# Designing a nanobody against desulfoferrodoxin

Target, bacterial desulfoferrodoxin: MAKRFFRCNSCGNIIGVIKDGGGPLVCCGQPMQELKANTTDAAQEKHVPVVTVTGSNVKVCVGSVAHPMLAEHFIEWIHLETKKGAQMAHLQPGDKPEAEFSLAPGDEAIAAYAYCNLHGLWKADA

Starting nanobody, numbered sequentially: QVQLQESGGGLVQAGGSLRLSCAASGRVYGLNYMGWYRQAPGKERELVATIRGHSRITYADSVRGRFTIARDNAKNTVYLQMNSLNPEDTAVYYCNAVQFLPGNPGGELYWGQGTQVTVSS

Modelled complex:
Amino acid sequence: MAKRFFRCNSCGNIIGVIKDGGGPLVCCGQPMQELKANTTDAAQEKHVPVVTVTGSNVKVCVGSVAHPMLAEHFIEWIHLETKKGAQMAHLQPGDKPEAEFSLAPGDEAIAAYAYCNLHGLWKADA
Amino acid sequence: QVQLQESGGGLVQAGGSLRLSCAASGRVYGLNYMGWYRQAPGKERELVATIRGHSRITYADSVRGRFTIARDNAKNTVYLQMNSLNPEDTAVYYCNAVQFLPGNPGGELYWGQGTQVTVSS
């Protein structure tokens, strides 16, 4: 199953589902909004993650053209989905819009997600 | 649409204090980010302080320990308490905010028009 992320539009909480039991997700008294990847009308070259696998190293850049990393407009986090699990990197304004991950033996990169505070969730297959 | 209104700027002597306010009005669903920036003449706009969600606060190094950001969610207002002011704090101060509109995958960014802070020797 593809990874599902949800956002509270009131407080900005973002959650990722570890086990989907099918029940409703509520935050601040209202249903959380599911973040659907690649659905914002914004520059794909700055938002779609670029995944590069070299041996056990996985580098994810956001995107093929570097996204801004300003306090008001930045890539907040990068999530790597792998065959055996997931890894996440949190970014701050001023960081490069990228992350590196190491795979355990026998693991494989499946997809990368990146979240832009203004332009939403973006995904690329590895 | 959301409008941001700054207030509380003015002239103050070095060592003094000011409290800036930024109130959001219009179609406000919930501001999950609010920030303060400043721009001195001839310089680039720089970050002063941010607050994300309920309590994730950052400060620029130049103001840490002297300025305090806080928000009042009931009034959709963010404040900047500025203590121990010095002439280098002289600038136009801008607030901004982000909110999430229902159904939109991303957020909307709004900027205020700015308020002048002048610190005299």
């Amino acid at each position: 199953m593809a990874k599902r992320f949800f956002r509270c539009n009131s407080c900005g909480n973002i959650i990722g589902v570890i086990k989907d039991g099918g029940g409703p997700l509520v935050c601040c008294g209202q249903p959380m909004q599911e973040l659907k990847a690649n659905t914002t009308d914004a520059a794909q070259e700055k938002h779609v993650p670029v995944v590069t696998v070299t041996g056990s190293n996985v580098k994810v850049c956001v995107g093929s053209v570097a996204h801004p990393m300003l306090a008001e407009h930045f890539i907040e986090w990068i999530h790597l989905e792998t065959k055996k699990g997931a890894q996440m990197a949190h970014l701050q304004p001023g960081d490069k819009p990228e992350a590196e991950f190491s795979l355990a033996p026998g693991d494989e990169a499946i997809a990368a997600y990146a979240y832009c505070n203004l332009h939403g969730l973006w995904k690329a297959d590895a | 649409q959301v409008q941001l209104q700054e207030s509380g700027g003015g002239l103050v002597q070095a060592g003094g204090s000011l409290r800036l306010s930024c109130a959001a009005s219009g179609r406000v669903y919930g501001l999950n980010y609010m920030g303060w920036y400043r721009q001195a003449p001839g310089k680039e706009r720089e970050l002063v302080a941010t607050i994300r969600g309920h309590s994730r606060i950052t400060y620029a190094d130049s103001v840490r320990g002297r300025f305090t950001i806080a928000r009042d969610n009931a009034k959709n207002t963010v404040y900047l308490q500025m203590n121990s002011l010095n002439p280098e704090d002289t600038a136009v101060y801008y607030c901004n905010a982000v909110q999430f509109l229902p159904g939109n995958p991303g957020g909307e960014l709004y900027w205020g028009q700015g308020t002048q802070v002048t610190v005299s020797s």

Every structure and outcome here is computed, and no affinity is measured.

## Round 1: G30Y+L31T+R56N+E108D

Binder G30 grazes target N9 and E108 grazes target L118, while L31 and R56 make no lasting contact. Keep or toss, binding-wise?

Prediction: Toss; binding worsens.

Y30 rests against target S10, but D108, perhaps too short, loses touch with L118. The starting sequence remains the working design.

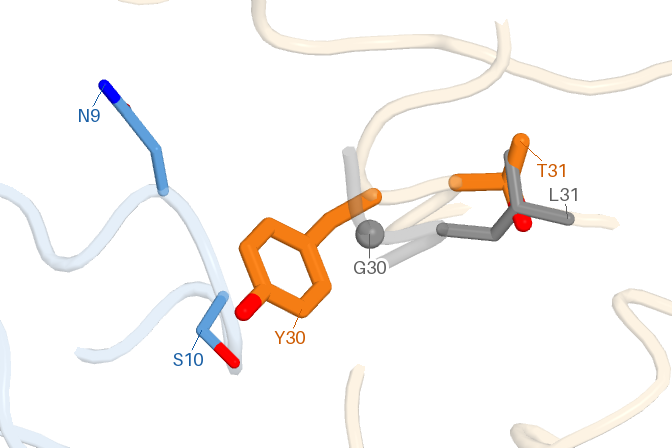
G30Y+L31T near target N9 and S10, with old side chains gray, new ones orange and target residues blue. Each close-up shows one of several predicted models, with close polar atoms joined by dashes; the text goes by what most predictions agree on, which may be fewer bonds.

## Round 2: F100N+N104L+E108Q+L109G

Binder F100 lies against target R7 and N9, and N104's backbone hydrogen-bonds to R7 and Q33. L109 leans on target E72 and L118, which E108 skims. How does this set change affinity?

Prediction: It probably lowers it sharply.

No reliable pose emerges. Stripping away L109's hydrophobic side chain is one plausible cause.

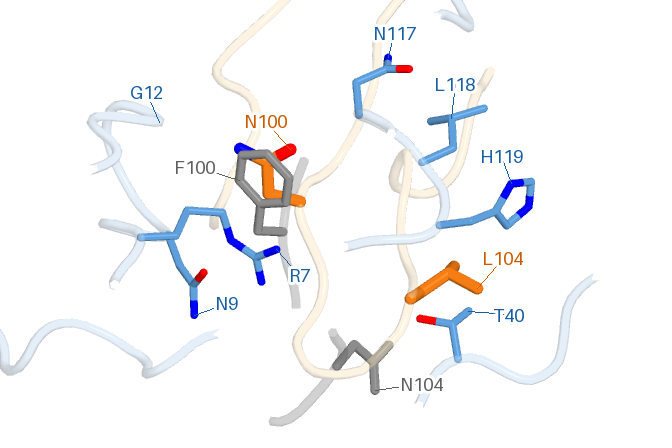
F100N+N104L laid onto the earlier pose, near target R7, N9 and L118.

## Round 3: N104A+P105Y+G107Y

These binder CDR3 residues hydrogen-bond through their backbones: N104 to target R7 and Q33, P105 to R7, and G107 to N117 and L118. P105 also meets target T40. Is the variant likely to gain or lose affinity?

Prediction: Likely to lose a great deal.

Its placement is uncertain. Tyrosines may crowd a loop whose backbone must lie close to the target.

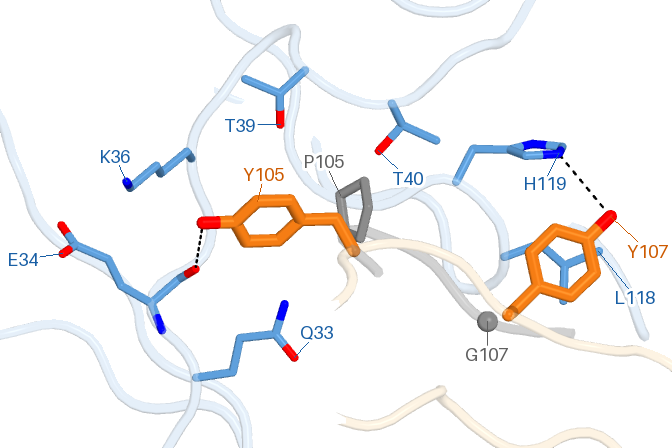
P105Y+G107Y near target Q33, T40 and L118.

## Round 4: G30A+N32R+Y33V+R52K

Binder G30 brushes target N9, N32 meets G12, and Y33 covers A71 and E72. Binder R52 hydrogen-bonds to target A71's backbone and lies against F74. Is this variant affinity-enhancing, affinity-reducing or neutral?

Prediction: Affinity-reducing.

No dependable complex is modelled. Valine lacks tyrosine's reach and lysine lacks arginine's flat guanidinium group, so the hold around target A71 may suffer.

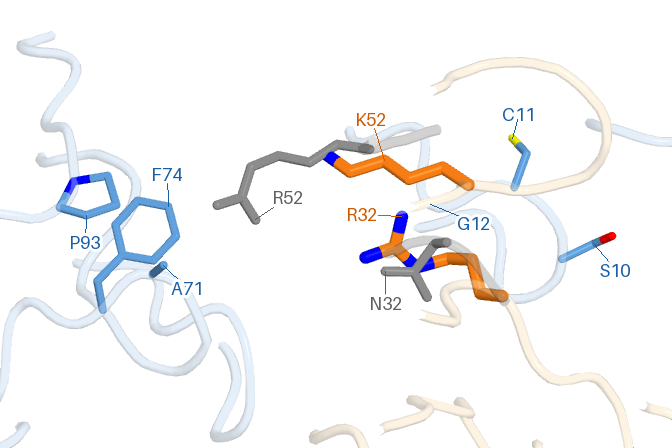
N32R+R52K near target G12, A71 and F74.

## Round 5: R52G+G53D+E108R

Binder R52 holds target A71 and F74, while G53 only skims C11 and E108 skims L118. Would you regret ordering this variant?

Prediction: Probably; binding gets much worse.

The pose is unresolved. Glycine cannot supply R52's side-chain contacts, a likely cost, though the other substitutions may contribute.

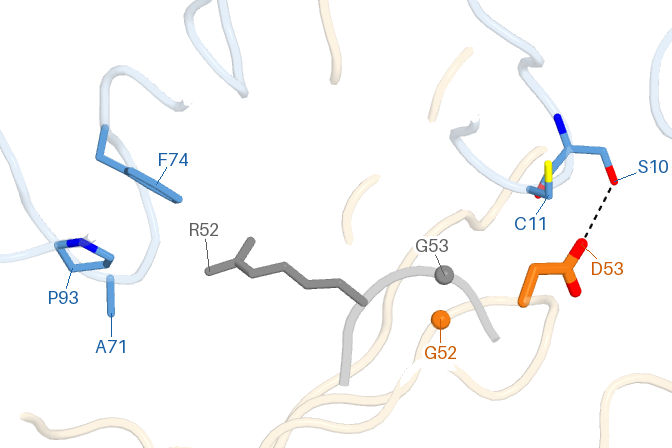
R52G+G53D near target C11, A71 and F74.

## Round 6: F100L+G107H

Binder F100 sits against target R7 and N9, and G107 pairs backbone to backbone with N117 and L118. Does this variant improve binding?

Prediction: No, a large regression.

There is no trustworthy pose. As in round 3, a ring replaces G107, suggesting little room there.

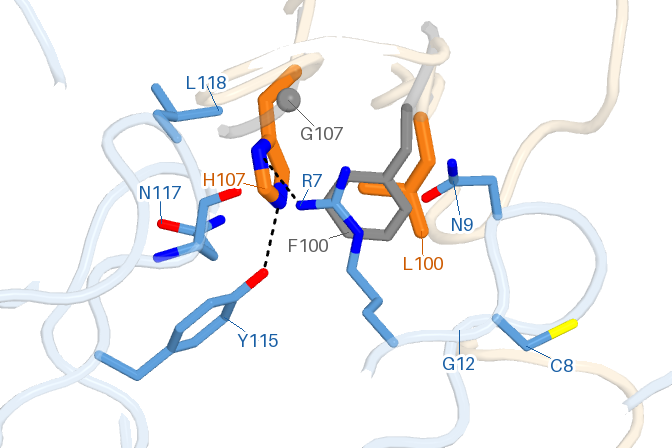
F100L+G107H near target R7, N9, N117 and L118.

## Round 7: R56N+L101I

Binder R56 has no stable contact, and L101 lightly touches target N9 and Q33. Keep or toss?

Prediction: Keep; binding improves.

N56 stays off the target and I101 only grazes Q33, so the contacts do not explain the gain. Both substitutions enter the working design.

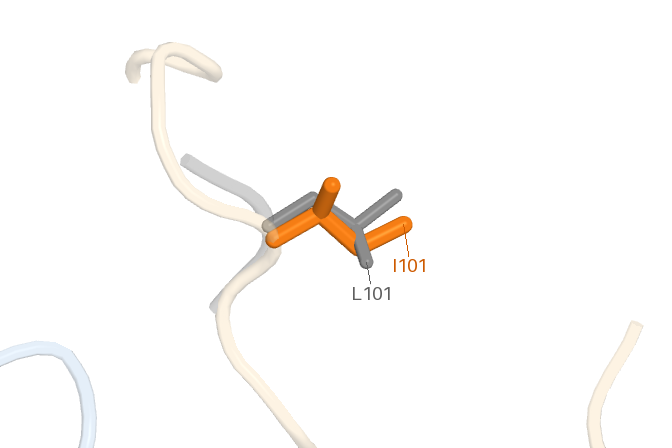
L101I, with no target residue close enough to be drawn.

## Round 8: Y29E+V98S+F100G+L109I

Binder Y29 makes no lasting contact. V98 rests on target L118, F100 on R7 and N9, and L109 on E72 and L118. What happens to affinity?

Prediction: It probably falls.

The pose shifts. E29 meets target N9, S98 hydrogen-bonds to E72's backbone, G100's backbone bonds to R7, and I109 keeps leucine's partners. However, binder G103 and N104 lose their bonds to target Q33, and N104 its bond to R7. The new contacts apparently cannot compensate.

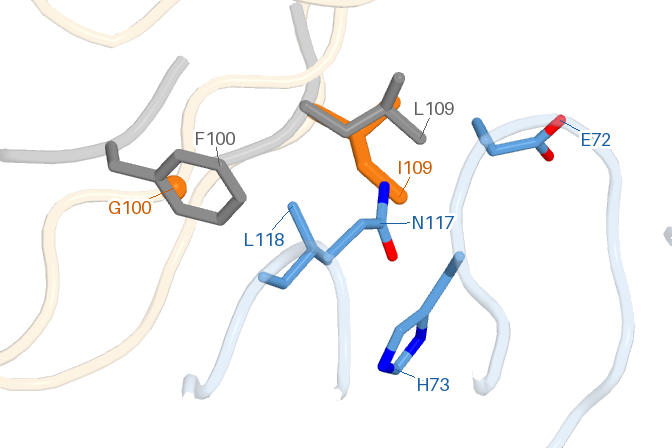
F100G+L109I near target E72 and L118, with the old binder laid onto the new pose.

## Round 9: F100N+I101V+N104K

Binder F100 contacts target R7 and N9, I101 skims Q33, and N104's backbone bonds to R7 and Q33. Is affinity likely to be gained or lost?

Prediction: Likely gained.

N100 and K104 preserve those contacts, V101 brushes target R7, N9 and Q33, and binder P102 settles against N9. Binder G107 bonds to target N117 rather than L118. Asparagine may suit the polar R7 and N9 patch, so F100N alone probably does not explain round 2. All three substitutions carry forward.

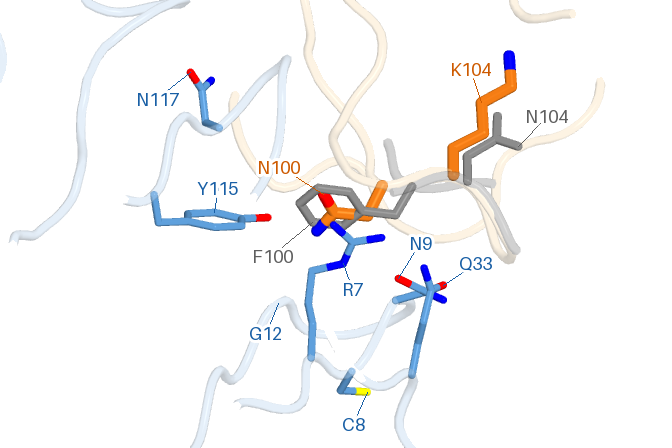
F100N+N104K near target R7, N9 and Q33.

## Round 10: V98Q+G107W+E108L

Binder V98 leans on target L118, E108 grazes it, and G107 bonds to N117's backbone. Enhancing, reducing or neutral?

Prediction: Strongly affinity-reducing.

The variant cannot be placed reliably. Tryptophan probably overfills position 107, and polar glutamine may be a poor neighbor for target L118.

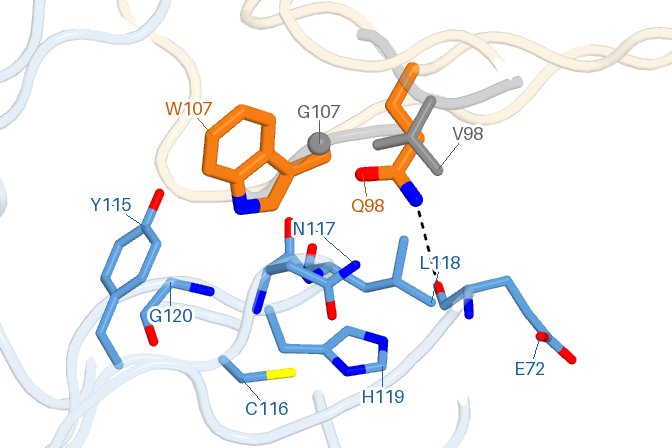
V98Q+G107W near target E72, N117 and L118.

## Round 11: Y29F+N100F+K104N

Binder Y29 now skims target N9 and S10. N100 lies against R7 and N9, and K104's backbone bonds to R7 and Q33. Would you regret this order?

Prediction: Probably; binding gets worse.

F29 loses contact, and binder P102 leaves target N9. F100 adds target G12, N104 keeps the backbone bonds, and binder N32, G106 and G107 gain bonds to target C11, R7 and L118, respectively. Extra hydrogen bonds evidently guarantee nothing. The result fits round 9, which it partly reverses, although Y29F clouds the comparison.

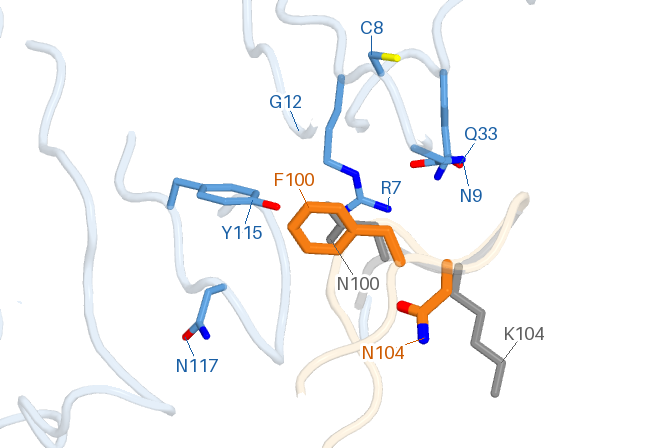
N100F+K104N near target R7, N9, G12 and Q33.

## Round 12: Y29F+V101N+K104G

Binder Y29 brushes target N9 and S10, V101 brushes R7, N9 and Q33, and K104's backbone bonds to R7 and Q33. Is this an improvement in binding?

Prediction: No, a regression.

F29 and G104 retain those contacts. The backbones of binder N101 and G106 bond to target R7, and P105 reaches L35 and G120. As in round 11, binder P102 leaves target N9 and Y29's hydroxyl is gone; either might matter.

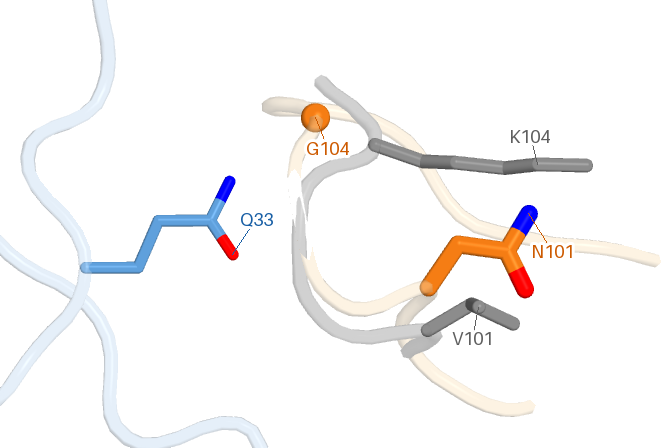
V101N+K104G near target Q33.

## Round 13: N100S+G106S+G107K

Binder N100 meets target R7 and N9, and G107 bonds to N117. G106 lightly touches target R7, Y115 and the stretch from N117 to G120. Keep or toss?

Prediction: Toss; binding worsens greatly.

No convincing pose appears. Glycines permit close approach and unusual backbone angles, which this turn may need.

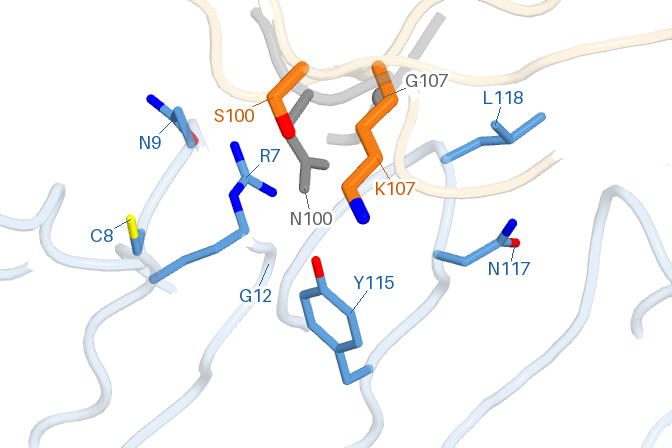
N100S+G107K near target R7, N9 and N117.

## Round 14: M34A+N56R+K104Y+P105G

Binder M34 and N56 make no lasting contact. K104's backbone bonds to target R7 and Q33, while P105 bonds to R7 and rests on T40. How does affinity change?

Prediction: It probably rises.

Y104 keeps the backbone bonds, takes over target T40 and hydrogen-bonds to L118's backbone. G105 still bonds to R7, now joined by binder N100 and G106, and G107 regains target L118. A34 and R56 stay off the target. Removing proline may let tyrosine's ring and hydroxyl settle in, though neither substitution is tested alone. All four join the working design.

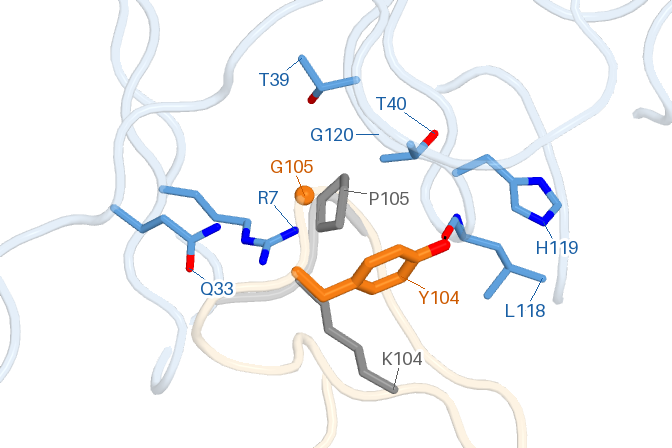
K104Y+P105G near target R7, T40 and L118.

## Round 15: Y33V+V101T+Y104W+G107S

Binder Y33 covers target A71 and E72, and V101 skims R7, N9 and Q33. Y104 engages target R7, Q33, T40 and L118, and G107 bonds to N117 and L118. Gain or loss of affinity?

Prediction: Likely a large loss.

V33 loses contact, and binder R52 releases target A71 and F74. W104 keeps only the backbone bonds to R7 and Q33. T101 and S107 retain their partners, and binder W111 meets target E72. Weakening both the A71 patch and the contacts at binder position 104 probably explains the drop.

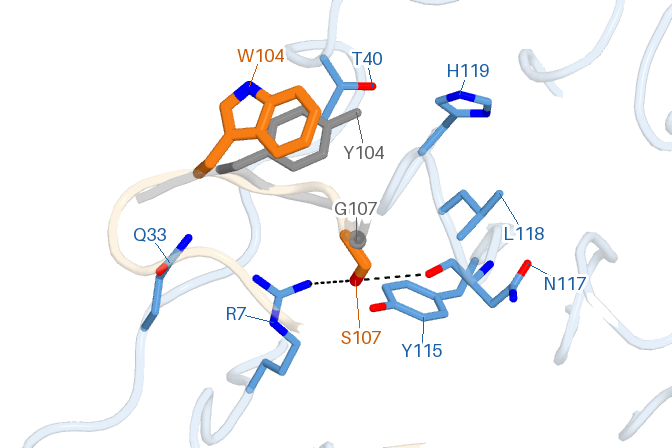
Y104W+G107S near target R7, T40, N117 and L118.

## What this target wants

The best design comes from round 14 and carries M34A+F100N+L101V+N104Y+P105G. It has a confidently modelled interface and is predicted to bind far better than the start.

Its sequence: QVQLQESGGGLVQAGGSLRLSCAASGRVYGLNYAGWYRQAPGKERELVATIRGHSRITYADSVRGRFTIARDNAKNTVYLQMNSLNPEDTAVYYCNAVQNVPGYGGGELYWGQGTQVTVSS

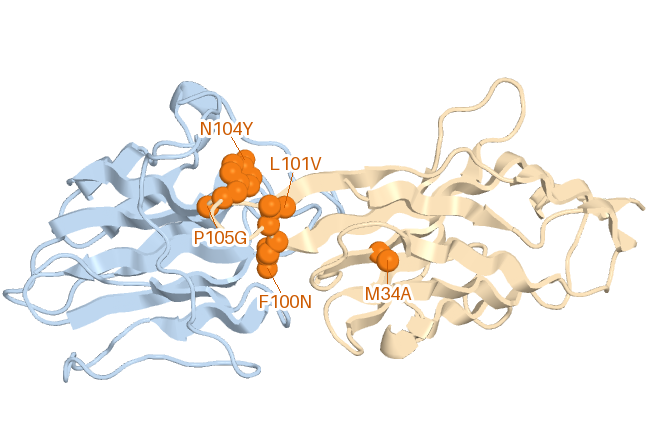
The final complex, with the target pale blue, the binder pale orange and side chains that differ from the start as orange spheres.

The predictions favor a CDR3 whose backbone, from G103 to G107, hydrogen-bonds to target R7, Q33, N117 and L118. They favor glycines at binder positions 105 to 107, a tyrosine at 104 reaching target T40 and L118, and polar N100 with P102 against target N9.

They also favor keeping hydrophobic V98 and L109 beside target L118, aromatic Y33 over A71 and E72, Y37 hydrogen-bonded to E72, and R52 against A71 and F74.

Avoid adding a side chain at binder position 107 or replacing Y33 or R52, since every such variant is predicted to bind worse. Substitutions always come in groups here, so each single-position preference remains an inference.